The starting design is an 82-residue helical minibinder against the ribosomal protein S18 acetylase RimI from Bacteroidota, and it sits mainly on its fourth helix. All structures and outcomes here are computed predictions, with no experimental check.

Target: MTAYTLRPATLTDLSTIGMLAHDIWWKTYPGIISEAQIHYMLDAMYSEKALQVQLENGYTFLLLYEGAKPIGFVAYAPMRPDQTVRIEKIYLHPAYQGKRLGRKMIDEVATLTQRQGGKALELNVNRSNPAKGFYERCGFVITQEVDLPIGEFWMNDYIMRKELA

Starting binder: GLTPFLRMLEQLKPLFEEVYEKYSDMETKKKAITEIIRRVYRENGRKIRITEELVEEILRYAKNAEAFFIFFLEALARGLLQ

Structure prediction before any mutation:
């Protein structure tokens, strides 16, 4: 049973990551930001070239597979001087929710962070996103509410933090 | 077509490129980029809360202006600049 593997992404995985990100953004952001803004941000951050720049500049991407099928990814930035690692991207294909695979991705980032001397994970979650309860069950607590209407991007997020043992 | 906000973001690209081309030290780049962001936002009638500390954090791993711009967009999208 279970053929779920989580592994570091390489240059050959970037188009897969871009495709998964495209799917999540078009499911998440219509009605929140304009279509022009969605297109701009996807191209600027999730084109193959943009993902290569991120990988070369210290972001770590972990791809989740069921056998040979990519079903999600998690990405985190380099550790901050305060020993916090931010999970900047986390995606799980909707067909695979309810199988504790989001927890699997978070737990692996936590393990890798602890091995490097990290003390905490942080992430943002939209206040309307039911995933907040999931993060709470993973040990995250709300530390800040972000409600800042600047320009055409609106951040109605919680910042959540998980202390690591 | 780009919205006025997206056009403002595009103004930042060549300015970040000039900083990376002209300066190699962290302190000078940090101060120049912070002032560029504040000035461009102000000139476009917009507010931003940007600190030298956040700019320095991005500069630690952004090897060039293109990377800086991508990570700046990440921070903006996540509300870290507010």

On that helix, Ile70 rests on the target's Ala50, Val53 and Gln54, Phe71 on its Gln54, Asn57 and Tyr59, and Leu73 on its Tyr40 and Met45. Binder Glu66 and Glu74 form salt bridges with target Lys49 and Lys89, respectively, while binder Leu2, Leu6 and Glu10 gather around target Tyr40. Each mutant is built on and compared with the best design so far, the template.

If we introduce Y61F, I70L and G79L, what we see is far looser predicted binding. In the template, Tyr61 leans on target Pro78, Ile70 covers the patch around target Val53, and Gly79 grazes target Asn124, Val146 and Met155. Leucine may be too bulky at 79 or poorly shaped at 70, but the mutant cannot be placed reliably enough to tell. The template stays.

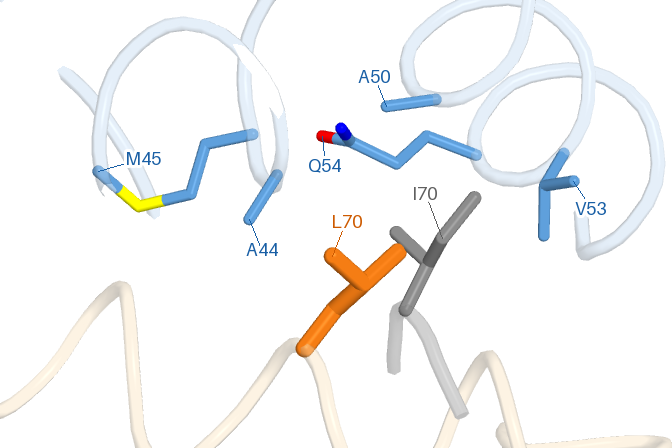
I70L, with the old side chain gray, the new one orange, and target residues including Ala50, Val53 and Gln54 blue. The close-ups each come from a single predicted structure, whose polar contacts are dashed; the text goes by what most predictions agree on, which may be fewer bonds.

Following K47W, F71V and Q82F, the target is predicted to be bound less well than by the template. Trp47 gains target Pro149, but Val71 only brushes target Tyr59, Phe82 finds no steady partner, and binder Phe5 leaves target Gly151. Losing the ring at 71 plausibly outweighs the gain, and none of these is kept.

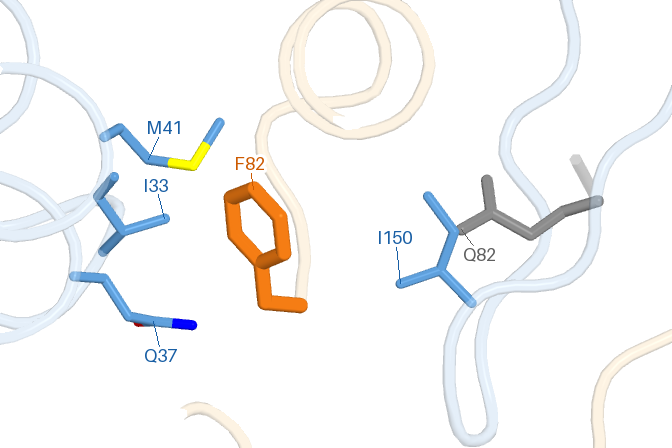
Q82F, with the old binder overlaid on the new pose, and target Ile33, Gln37, Met41 and Ile150.

The modelled consequence of L6P, E66Q and F69L is weakened binding. Pro6 keeps target Tyr40 but gives up Ala36 and Gln37, Gln66 loses the salt bridge to target Lys49, and position 69 stays marginal. The pose also shifts, perhaps because proline disturbs the first helix. We keep the template.

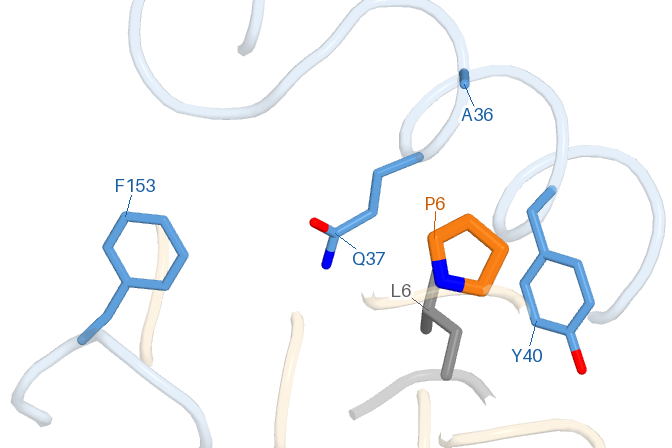
L6P with target Ala36, Gln37, Tyr40 and Phe153.

If we introduce I70E and F71L, predicted binding is much looser, with no dependable pose. A charge now replaces the hydrocarbon against target Ala50 and Val53, and the ring beside target Tyr59 is gone. Either could be costly, and both are dropped.

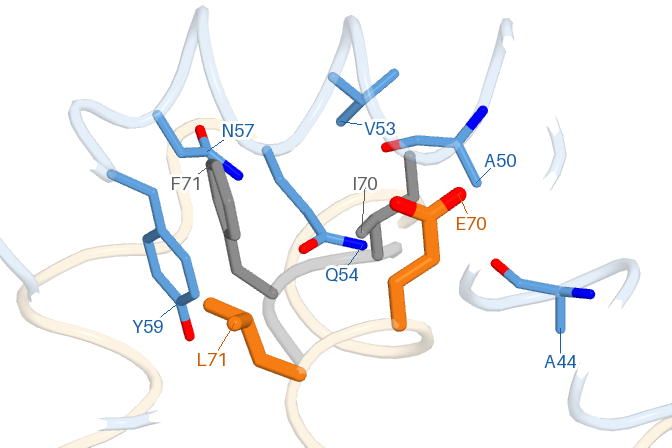
I70E and F71L with target Ala50, Val53, Gln54, Asn57 and Tyr59.

Following Y61I and Q82H, the target is expected to be bound better than by the template. Ile61 keeps tyrosine's contact with target Pro78. Where Gln82 hardly reaches target Leu148, His82 lies against target Asn126 and hydrogen-bonds to it. That is a plausible source of the gain, though the substitutions are not separated. This becomes the template.

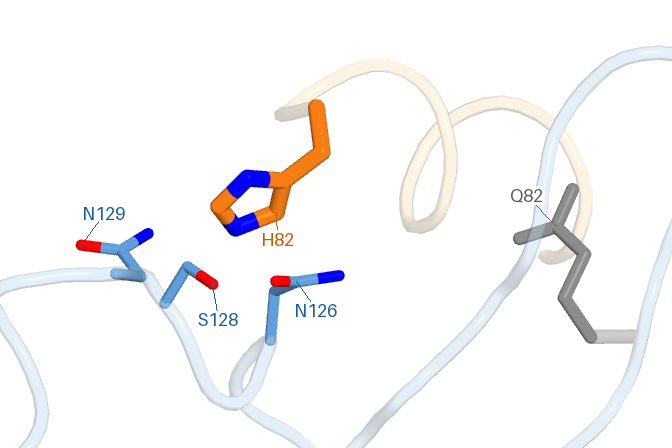
Q82H, with the old binder overlaid on the new pose, and target Asn126, Ser128 and Asn129.

The computed consequence of A67G and E74M is greatly weakened binding, and the mutant, lacking a clear pose, is discarded. Methionine cannot reproduce Glu74's salt bridge to target Lys89. Glycine removes the methyl group resting on target Asn57 and may also loosen the helix.

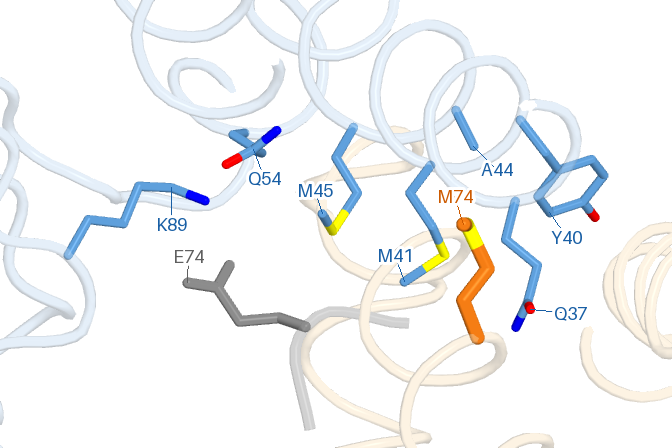
E74M, overlaid on the earlier pose, with target Met45, Gln54 and Lys89.

If we introduce Y41Q, K63E and E66F, we see far looser predicted binding and no trustworthy placement. The template's Lys63 hydrogen-bonds to the backbone of target Glu56, where a glutamate might be repelled. Glu66 touches target Val53, while Tyr41 has no steady target contact and could matter for the binder's fold. The template stands.

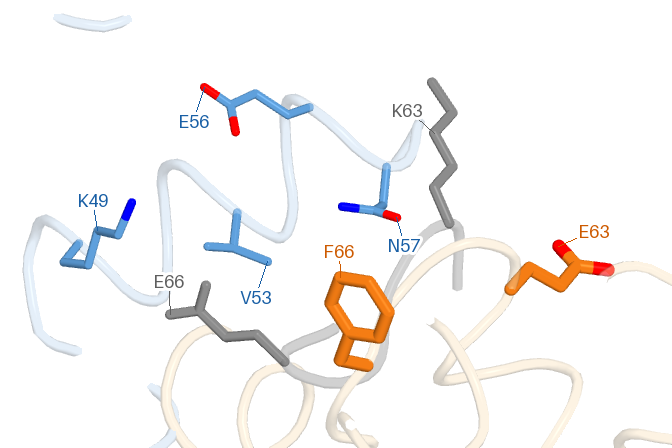
K63E and E66F, overlaid on the earlier pose, with target Lys49, Val53, Glu56 and Asn57.

Following K47R, L73D and A75P, the target is predicted to be bound far worse, with no settled pose, so these are dropped. Lys47 has no steady partner, but Leu73 nestles against target Tyr40, Met41 and Met45, an unwelcoming place for a carboxylate. Proline at the barely engaged position 75 probably distorts the main binding helix too.

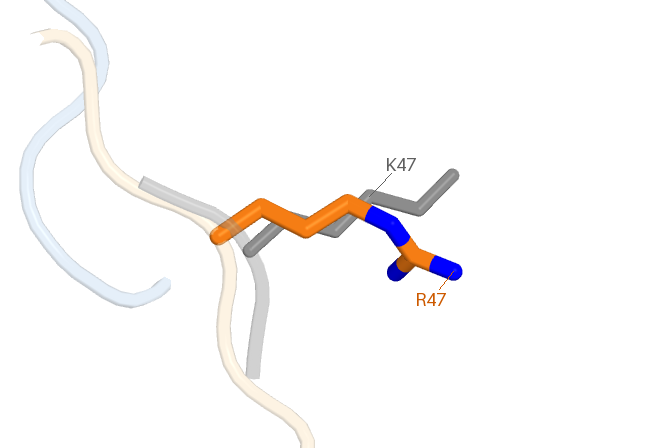
K47R, overlaid on the earlier pose, with no target residue near enough to draw.

The predicted consequence of E57D, L73K and H82Q is severely weakened binding. These shorten the salt-bridge partner of target Arg80, put a charge at Leu73's greasy site, and remove the histidine on target Asn126. Without a reliable pose the cause is uncertain, though burying a charge is a natural suspect. The template is unchanged.

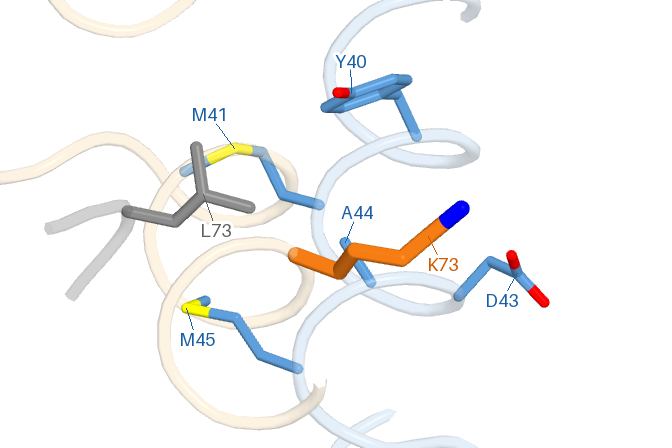
L73K, overlaid on the earlier pose, with target Tyr40, Met41 and Met45.

If we introduce S24P, R46Y and A77F, what we see is tighter modelled binding. Ala77 scarcely reaches the target, whereas Phe77 meets its Trp25, Tyr29 and Met41, apparently filling hydrophobic space. Tyr46 settles on target Gly151, where arginine only skims Glu152, and Pro24 stays off the interface. Although binder Leu73 loses target Met45, this is the new template.

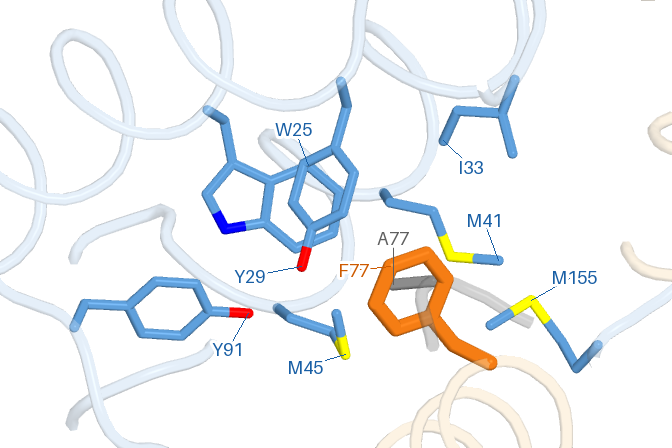
A77F with target Trp25, Tyr29, Met41 and Met45.

Following E57D and L81I, the target is predicted to be bound better than by the template. Leu81 has no steady contact, but Ile81 sits against target Trp25 and Tyr29, and binder Leu73 picks up target Met41. Asp57 loses the salt bridge to target Arg80, which suggests that bridge is dispensable here. Both substitutions carry forward.

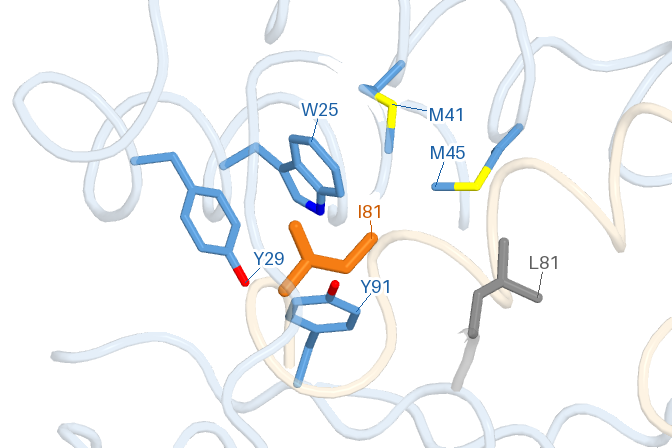
L81I, with the old binder overlaid on the new pose, and target Trp25, Tyr29 and Tyr91.

The expected consequence of F5S, A67M and F77Y is much weaker binding, with no credible pose. In the template, Phe5 covers target Gly151, Glu152 and Phe153, and Phe77 now lies among target Met41, Ile150 and Phe153. Serine removes a ring, tyrosine may bury a hydroxyl, and Met67 may crowd target Asn57. None is kept.

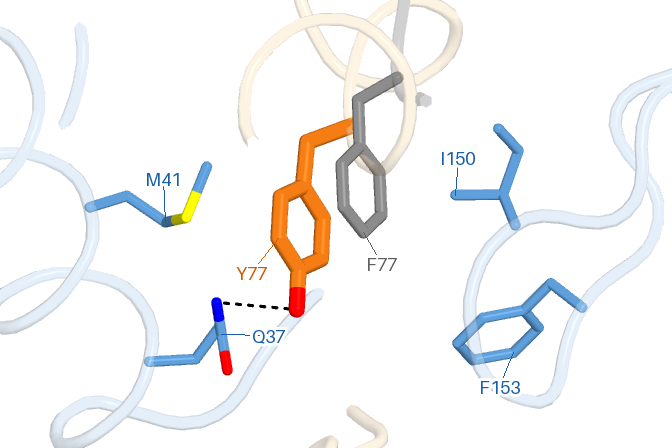
F77Y with target Gln37, Met41, Ile150 and Phe153.

If we introduce L9A, I70A and I81Q, computed binding is far looser and the placement is uncertain. Leu9 only grazes target Tyr40, so the likelier costs are shrinking the side chain on target Val53 and offering a polar amide to target Trp25 and Tyr29. The template stays.

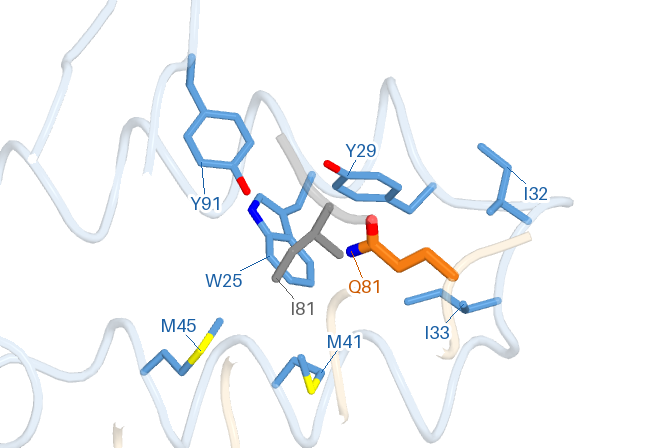
I81Q, overlaid on the earlier pose, with target Trp25, Tyr29, Ile32 and Ile33.

Following L9F, L76A and I81L, the target is expected to be bound worse than by the template. Leu81 retains target Trp25 and Tyr29, its backbone even hydrogen-bonding to target Tyr29 and Tyr91, and position 9 remains peripheral. However, Ala76 nearly lets go of target Ile150, and binder Leu6 loses target Ala36. That lost packing may explain the decline, and the mutant is set aside.

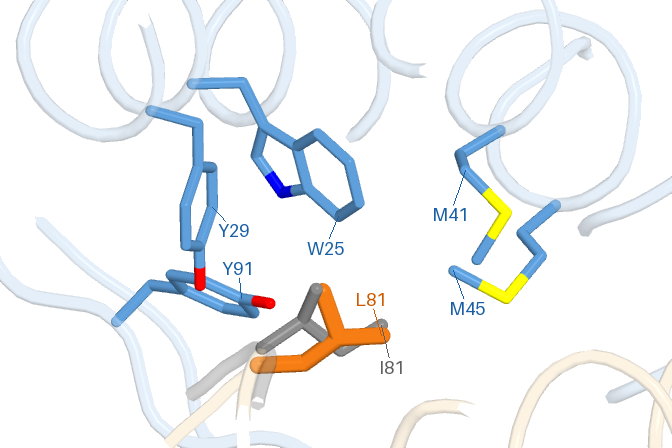
I81L with target Trp25, Tyr29 and Tyr91.

The modelled consequence of L2A and F5W is weakened binding. Position 2 trades target Tyr40 for Gln37. Trp5 reaches target Gln37, Met41 and Ile150 but leaves Glu152 and Phe153. Binder Phe77 exchanges target Met41 for Trp25 and Tyr29, and binder Glu74 loses a hydrogen bond to target Tyr59. The larger ring may be displacing its neighbours. Neither substitution is kept.

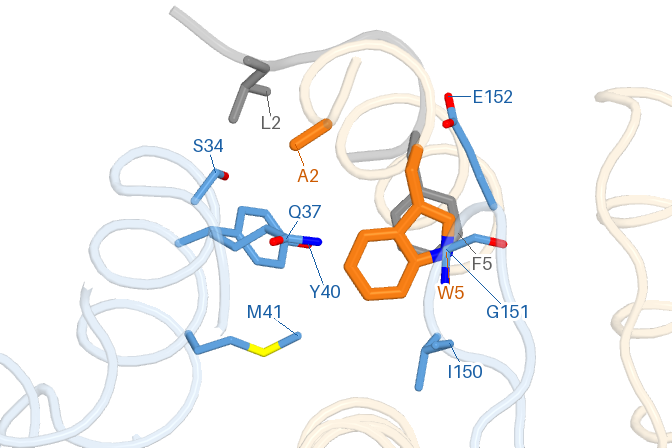
F5W and L2A with target Gln37, Tyr40, Met41, Ile150 and Gly151.

The best design overall carries S24P, R46Y, E57D, Y61I, A77F, L81I and Q82H. It is predicted to bind far better than the start, with a confidently modelled interface.

Final binder: GLTPFLRMLEQLKPLFEEVYEKYPDMETKKKAITEIIRRVYRENGYKIRITEELVEDILRIAKNAEAFFIFFLEALFRGLIH

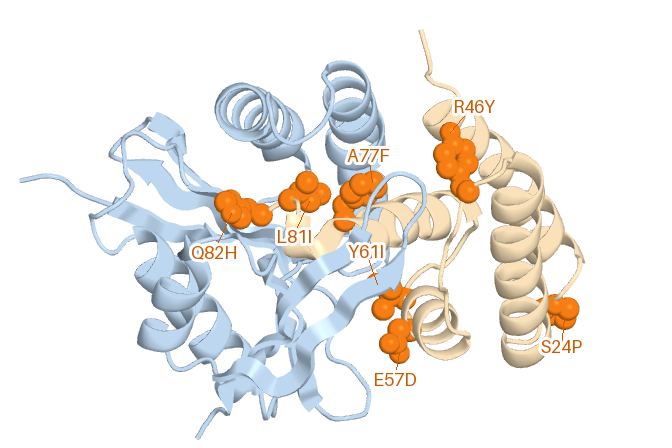
The final complex, with the target pale blue, the binder pale orange, and side chains that differ from the start as orange spheres.

The predictions favor an intact fourth helix with a well-fitted hydrophobic face. That means Ile70 on target Ala50 and Val53, Phe71 by target Tyr59, Leu73 on target Tyr40 and Met41, and Leu76 on target Ile150. They favor extending that face with Phe77 against target Met41 and Phe153 and Ile81 against target Trp25 and Tyr29, with binder Leu2, Phe5 and Leu6 packed alongside.

Around this core, the favored design pairs binder Glu66, Glu74 and Arg78 with target Lys49, Lys89 and Glu88, respectively. Binder Lys63 hydrogen-bonds to target Glu56 and Asn57, and the backbones of binder Lys47 and Arg49 pair with target Gly151 and Pro149.

Since every mutant combines substitutions, individual preferences remain inferences. Still, the predictions argue against charges at binder positions 70 and 73, smaller side chains at 70, 71 and 76, more polar ones at 5, 77 and 81, and new prolines or glycines in the contacting helices.